# Tuning a minibinder against RlmB

The target is the 23S rRNA (guanosine-2'-O-)-methyltransferase RlmB from Ralstonia nicotianae.

Target sequence: MSKSKLLIGFHAVTARLRHDARSIDEIYFEANRRDRRMQDFLKAAEAAGVRMIPADNERLRGIAGTDRHQGVVAKAEALSLALNLDELLDGIEGPPLLLVLDGVTDPHNLGACLRVADAAGAHAVIAPKDRSVGINTTVAKVASGAAETVPYITVTNLARTLRELQQRGVWVIGTADEAEQDLYRADFKGPIALVMGAEGEGMRRLTRETCDTLVSIPMAGSVESLNVSVASGVCLFEAVRQRSVVPAK

Starting binder: MTRDERRFAAVLKTEEEAEAYFEFFLSQLRFLFESGEFKRFRKAYERYREQLSAYKLYKEEKERQ

This is the structural model for those sequences.
């Protein structure tokens, strides 16, 4: 059920510290390393109250299974393990911001989408098992730590999951080139899930029909579509922009 | 109160959250209507009615306890 995983290196462990320090069981660190990067890391980890265990290089290599550990290895909970929709939503403070990927099977695209989701503060990335890719080494590398902080939830039936989100008060907004209104006219300030489809093909028909609204990204040039991670970034950061604007008074 | 109604109503923990949610929902209904998406509008409007009713019922149950 719940599983431990290893976080290796400064970037992965620092990302988890910022996201959910309480999910870290313990951090092993190279005690003889005294450079500024290690000192800054240790200060942050100690401030978070995480258990710190000094170790020599040989012990770190044994734990990590590699020499390429940068002097930092953590044992932590696997954040994306078996989260159900109720648990995800119950843990969110404020209006949810979710990214949904229908048909993203390229590890580079998934990694980039996770990275942009992390940067925008999205609470999770959701994808159907039958049209997705797992978190492999390529995805983790491209995500630049985001695979350790952003829940990636694969589901058996995407349309059913979207309907469950709707019943929980999440508005489902799909992107489609043919949509009448562009994204800048939509209200992204409440609970939303933003649905991106495969490049070229777009969302499956049932996914599109399940969306509450459809929006387009206006294109000024000759290209007909954007890379899915770029489109995700455009939509997510418009939501961030709207949510950060406080009416003047 | 049904299971779905209870699951929805529990999302709205404060009166402020409820007011913000339903104002947001109304903005979405306006967007759909102005976009000419009348089929999506009708479907969303029925969900609005159901969710508002569920919130009111849940609030009444809590006040009796």
């Amino acid at each position: 059920m719940s599983k431990s995983k290893l976080l290796i290196g400064f970037h992965a462990v620092t990302a988890r510290l910022r996201h959910d320090a309480r999910s870290i069981d313990e951090i092993y660190f190279e005690a003889n390393r005294r450079d500024r990067r290690m000192q800054d890391f240790l200060k942050a980890a100690e401030a978070a109250g995480v258990r710190m265990i000094p170790a020599d290089n040989e012990r770190l290599r044994g734990i990590a299974g590699t020499d390429r550990h940068q002097g930092v290895v953590a044992k932590a909970e696997a954040l994306s393990l078996a989260l159900n929709l109720d648990e995800l939503l119950d843990g969110i403070e404020g209006p949810p911001l979710l990214l949904v990927l229908d048909g993203v099977t390229d590890p580079h695209n998934l990694g980039a989408c996770l990275r942009v989701a992390d940067a925008a503060g999205a609470h999770a990335v959701i994808a159907p098992k039958d049209r997705s890719v797992g978190i492999n080494t390529t995805v983790a590398k491209v995500a630049s730590g985001a695979a350790e902080t952003v829940p990636y939830i694969t589901v058996t039936n995407l349309a059913r999951t979207l309907r469950e989100l709707q019943q929980r008060g999440v508005w489902v907004i799909g992107t489609a080139d043919e949509a009448e209104q562009d994204l800048y006219r939509a209200d992204f300030k409440g609970p939303i899930a933003l649905v991106m489809g495969a490049e070229g093909e777009g969302m499956r028909r049932l996914t599109r029909e399940t969306c509450d609204t459809l929006v387009s990204i206006p294109m000024a040039g000759s290209v007909e579509s954007l890379n899915v991670s770029v489109a995700s970034g455009v939509c997510l950061f418009e939501a961030v922009r709207q949510r950060s604007v406080v009416p003047a008074k | 109160m049904t299971r779905d109604e209870r699951r929805f109503a529990a999302v709205l923990k404060t009166e402020e959250e409820a007011e913000a949610y339903f104002e947001f929902f109304l903005s979405q209904l306006r967007f759909l209507f102005e976009s000419g998406e009348f089929k999506r509008f009708r479907k969303a409007y029925e969900r609005y009615r159901e969710q508002l009713s569920a919130y009111k019922l849940y609030k009444e149950e809590k006040e009796r306890q």

Nothing here is measured in a lab: structures and outcomes alike are computer predictions.

## Step 1: L32T

The binder is altered by L32T, and its predicted grip loosens. Leucine, on helix 2, rests against the target's W171 and T213, whereas threonine only grazes them and D212. The shorter, more polar side chain probably covers these strand residues less well. The parent sequence, meaning the best design so far, stays unchanged.

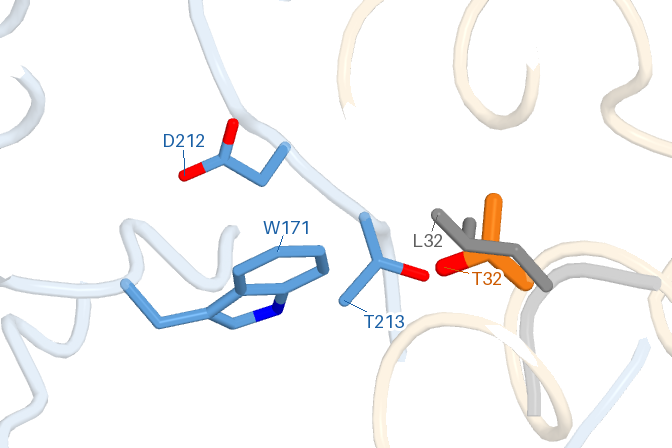
L32T beside target W171, D212 and T213, with the old side chain gray, the new one orange and target residues blue. These views use one predicted model apiece and draw its polar contacts as dashes; the text follows the consensus of the predictions, so the two can differ.

## Step 2: F8N

Checked in silico, F8N looks like a downgrade. The helix 1 phenylalanine lies against target G169, while asparagine just brushes Q167. Binder R7 also loses its salt bridge to target D86. Glycine leaves the backbone exposed, which may suit a broad ring better than a small amide. F8 stays.

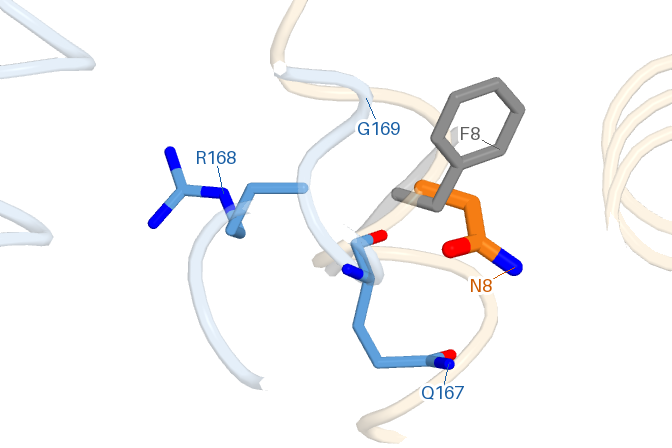
F8N with target Q167, R168 and G169.

## Step 3: Q28V

If I had to sum up the prediction for Q28V, it would be "much worse". Glutamine sits against target W171 and hydrogen-bonds to both that residue and the D187 backbone. Valine is shorter and its side chain cannot make such bonds, a plausible cause, although the variant cannot be placed reliably enough to read its contacts. Q28 stays.

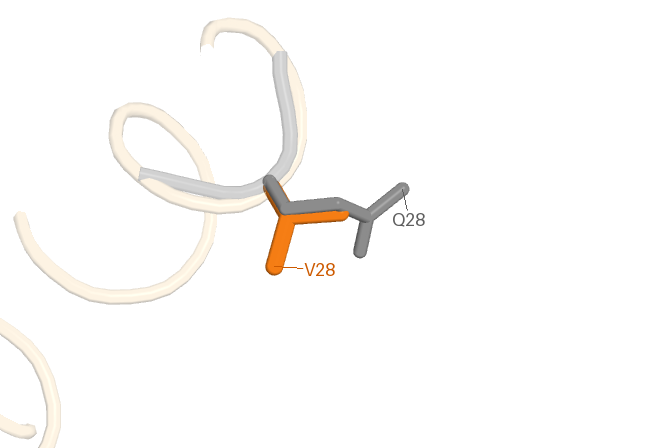
Q28V, with the old binder laid onto the new pose.

## Step 4: R40E

With R40E, the binder is predicted to grip far less well. Arginine reaches from helix 3 to hydrogen-bond with the backbone of target R208 and C211 and to lean on L214. Glutamate only skims C211 and D212. It cannot donate hydrogen bonds to backbone carbonyls, and D212 may repel it, so the parent sequence keeps R40.

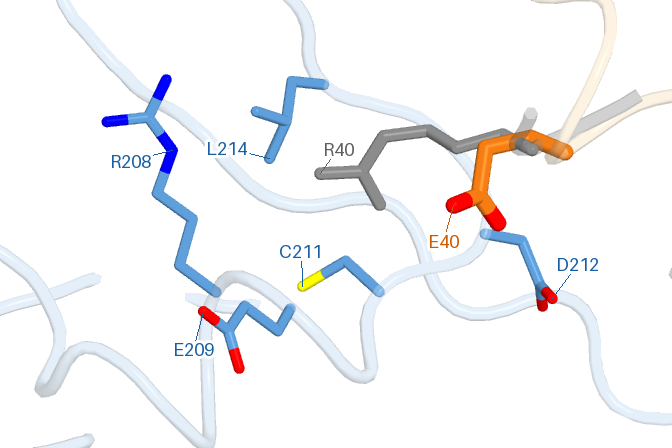
R40E with target R208, E209, C211, D212 and L214.

## Step 5: F24R

Once F24R is in place, the binder is expected to bind about as before. Phenylalanine spreads across target W171, D187 and K189 through I192. Arginine covers less of this patch and sits near the positive K189, but forms a salt bridge with D187. The new charge pair may offset the lost packing. F24 is retained.

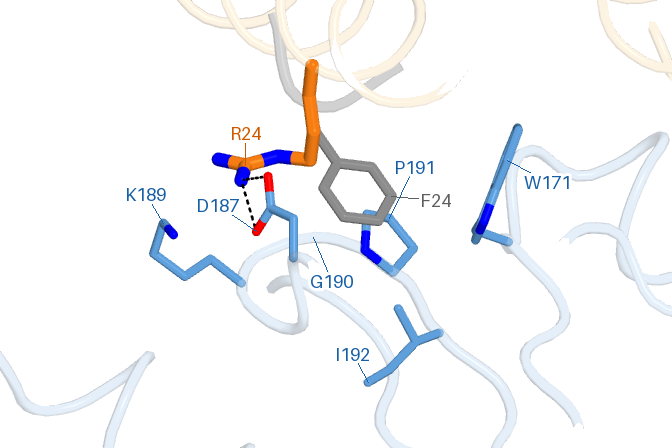
F24R with target W171, D187 and K189 through I192.

## Step 6: Q28W

The binder is altered by Q28W, leaving its modelled grip roughly as it was. Tryptophan gives up the hydrogen bond to target W171, keeps the one to the D187 backbone, and adds packing that includes I173 and F188. Set beside valine, this suggests that reach and a hydrogen-bond donor matter here, and that bulk is tolerated. Q28 remains.

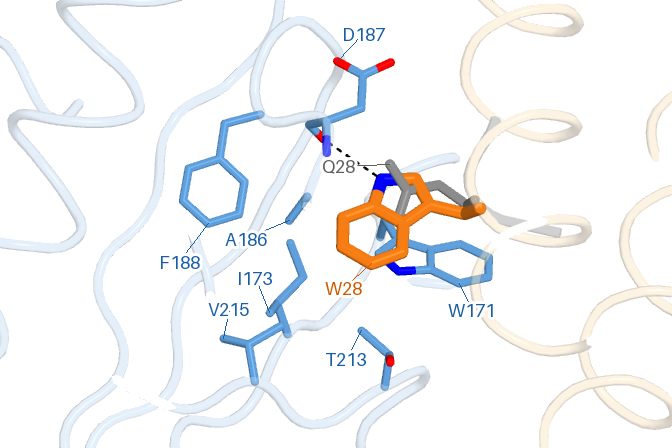
Q28W among target residues including W171, I173, D187 and F188.

## Step 7: S35R

Checked computationally, S35R looks like a slight upgrade. Serine hardly reaches target E180 and Q181, while the longer arginine forms a salt bridge with E180. Binder R3 also pairs with target D86, so the benefit may not be purely local. S35R joins the parent sequence.

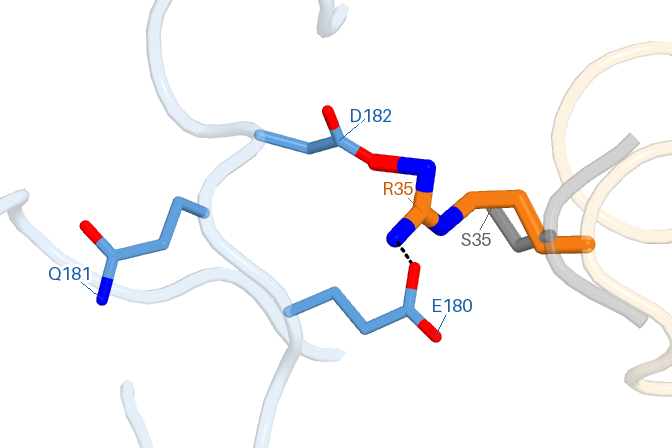
S35R with target E180, Q181 and D182.

## Step 8: F31K

Summed up briefly, F31K is predicted to be slightly better. The ring's packing against target R185, A186 and T213 gives way to a hydrogen bond from lysine to the R185 backbone. A flexible, charged side chain may suit this polar edge, even though binder R35 loses its bridge to target E180. F31K is carried forward.

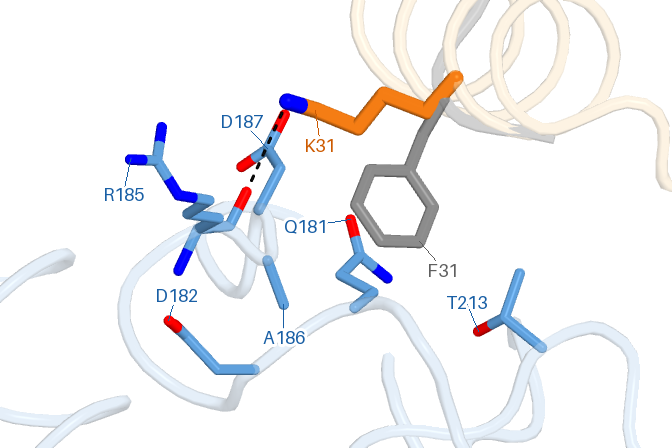
F31K near target residues including R185, A186 and T213.

## Step 9: R7F

With R7F, the computed grip is much weaker. In the parent sequence, arginine lies against target D86 and R168 and forms a salt bridge with D90. Phenylalanine meets P191 instead, and binder D4 and F8 lose their packing on the target. Removing the charge appears to unseat helix 1. R7 stays.

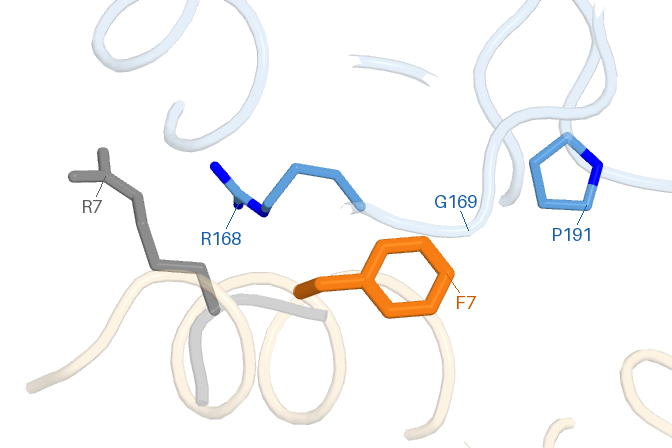
R7F with target R168, G169 and P191, the old binder laid onto the new pose.

## Step 10: R3N+R35N+R47K

Once R3N+R35N+R47K is introduced, predicted binding is far looser. Binder N3 loses the salt bridge to target D86, while N35 preserves the contacts with target Q181. Binder K47 still pairs with target D212 but leans on W171 instead of Q166. Binder R7 also lets go of target D90. The lost helix 1 charge pairs are plausible culprits, but no substitution is tested alone, and none is kept.

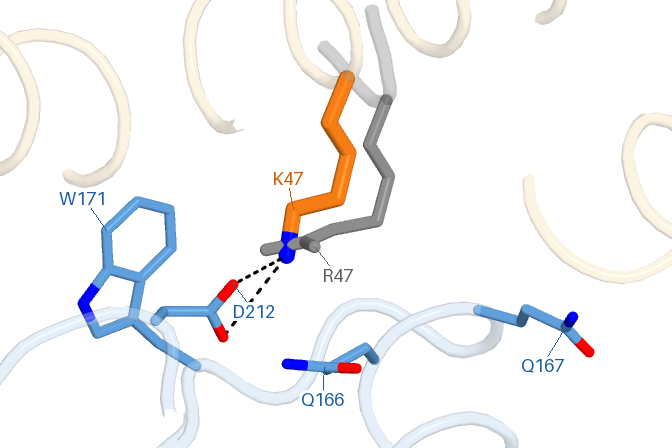
R47K with target Q166, Q167, W171 and D212.

## Step 11: K56L

The binder is altered by K56L, and its expected grip weakens. Neither side chain makes lasting contact with the target from this helix 3 position. Some helix 1 contacts disappear, including binder R3's bridge to target D86, but the contacts don't reveal why. K56 stays.

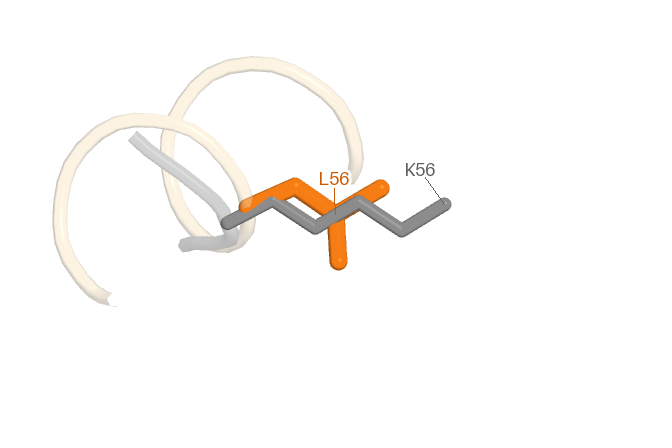
K56L, with no target residue close enough to draw.

## Step 12: D4Y+F25A+K43R

Checked in silico, D4Y+F25A+K43R looks like an upgrade. Tyrosine lies against target Q167 and R168, as aspartate does, and alanine still touches W171. Where lysine only grazes target E209, arginine hydrogen-bonds to the backbone of E209 and C211.

Contacts around target W171 also shift: binder Y21 gains a hydrogen bond and L29 gains packing, while Q28 loses its bond and L32 its packing. The small alanine may let helix 2 settle differently, though this step cannot apportion credit. All three substitutions enter the parent sequence.

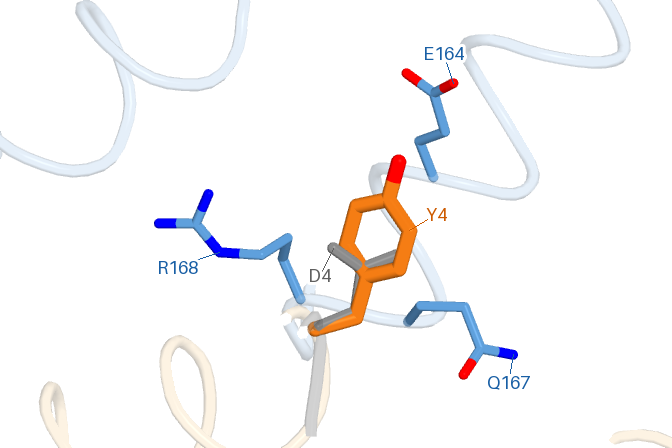
D4Y with target E164, Q167 and R168.

## Step 13: V11S

My short verdict on the V11S prediction is "slightly better". Neither valine nor serine holds a contact with the target from this spot on helix 1. Elsewhere, binder Y21 settles against target W171, and binder Q51 gains a hydrogen bond to the backbone of target Q167, so any benefit seems indirect. V11S is kept.

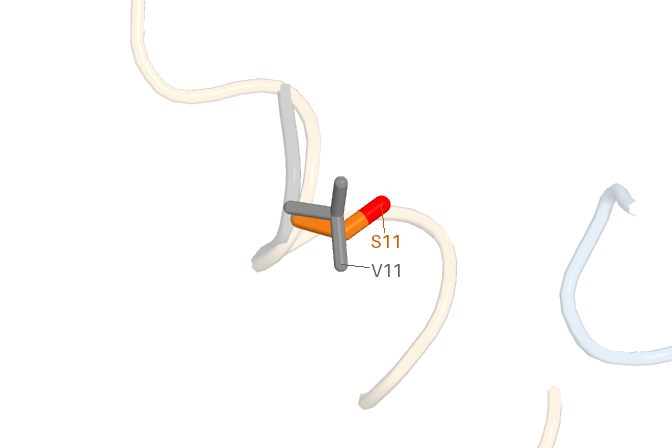
V11S, with no target residue near enough to show.

## Step 14: F24T+A25M+K31Q

With F24T+A25M+K31Q, the modelled binder grips less well. Threonine only brushes target D187 and G190, giving up phenylalanine's broad footprint. Methionine still touches W171, and glutamine keeps the R185 backbone bond while adding one to Q181. Binder Y4 also loses its packing. Shrinking position 24 is a likely cause, but renewed bulk at 25 or lost charge at 31 could contribute. The parent sequence stands.

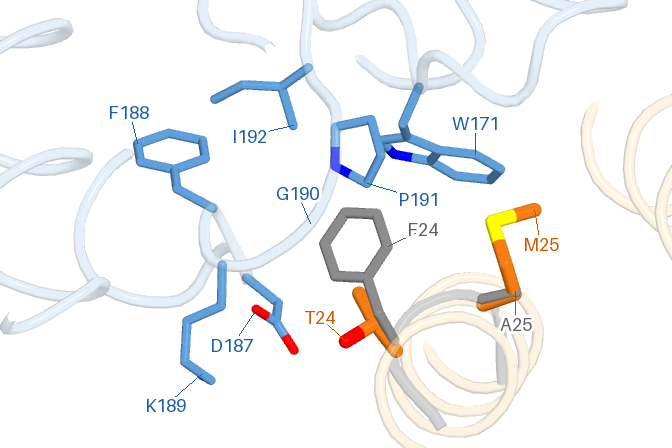
F24T and A25M with target W171 and D187 through I192.

## Step 15: R43K

Once R43K is made, predicted binding is much as before. The hydrogen bonds to the backbone of target E209 and C211 vanish, leaving a glancing contact with E209. They apparently add little, which points to D4Y, F25A or both as the source of the gain in step 12. R43 remains.

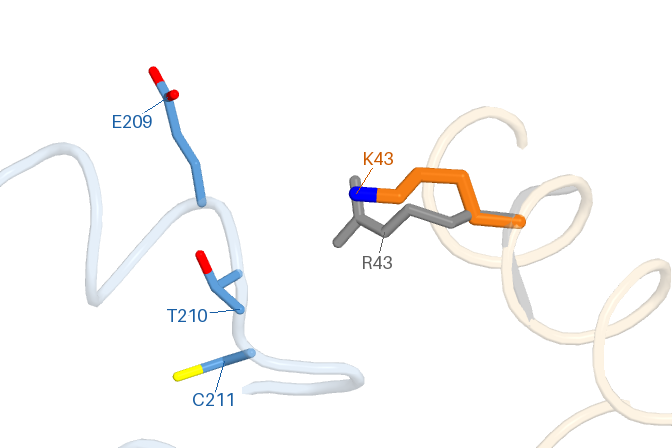
R43K with target E209, T210 and C211.

## Step 16: F24R

The current parent sequence is altered by F24R, and its computed grip is about unchanged. Arginine again trades broad packing for a salt bridge with target D187, while binder S27 and Q28 lose their hydrogen bonds to that residue. As in step 5, the trade seems even, and F24 stays.

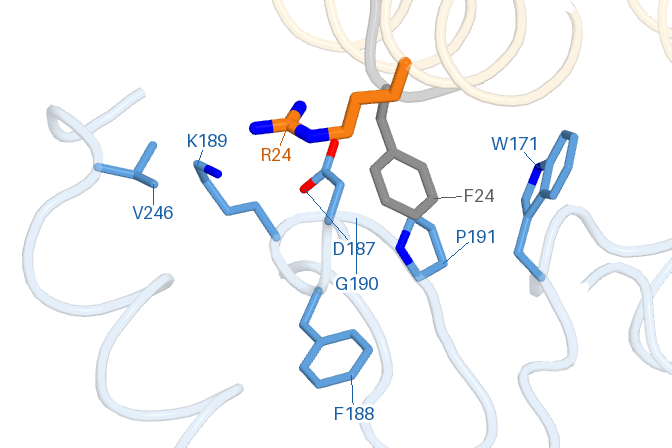
F24R with target residues including W171, D187, K189 and P191.

## What the predictions favor

The best design comes from step 13 and carries D4Y+V11S+F25A+F31K+S35R+K43R. It is predicted to bind far better than the start, with a confidently modelled interface.

Final binder: MTRYERRFAASLKTEEEAEAYFEFALSQLRKLFERGEFKRFRRAYERYREQLSAYKLYKEEKERQ

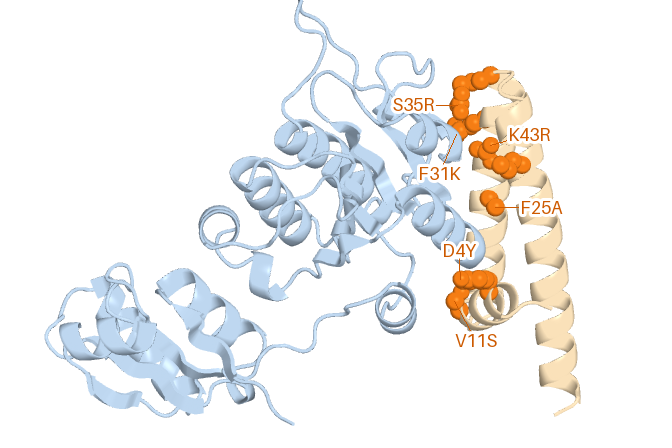
The final complex, with the target pale blue, the binder pale orange and side chains that differ from the start as orange spheres.

At the center, the predictions favor covering target W171 and the loop from D187 to P191, here with binder Y21, F24, A25, Q28 and L29. Position 24 accepts phenylalanine or arginine, position 28 seems to need a long hydrogen-bond donor, and alanine suffices at 25.

Around that center, they favor positive side chains. Binder R3, R7 and R47 pair with target D86, D90 and D212, respectively, and binder R40 holds the target backbone at R208 and C211. Binder K31 and R35 each help slightly, while position 43 takes lysine or arginine. The binder's aromatic Y4 and F8 cover the area around target R168 and G169.

The substitutions most worth avoiding are valine at 28, glutamate at 40 and phenylalanine at 7, along with the combination R3N+R35N+R47K. Smaller polar residues at 8 or 32 also weaken predicted binding, as do F24T+A25M+K31Q and, away from the interface, leucine at 56.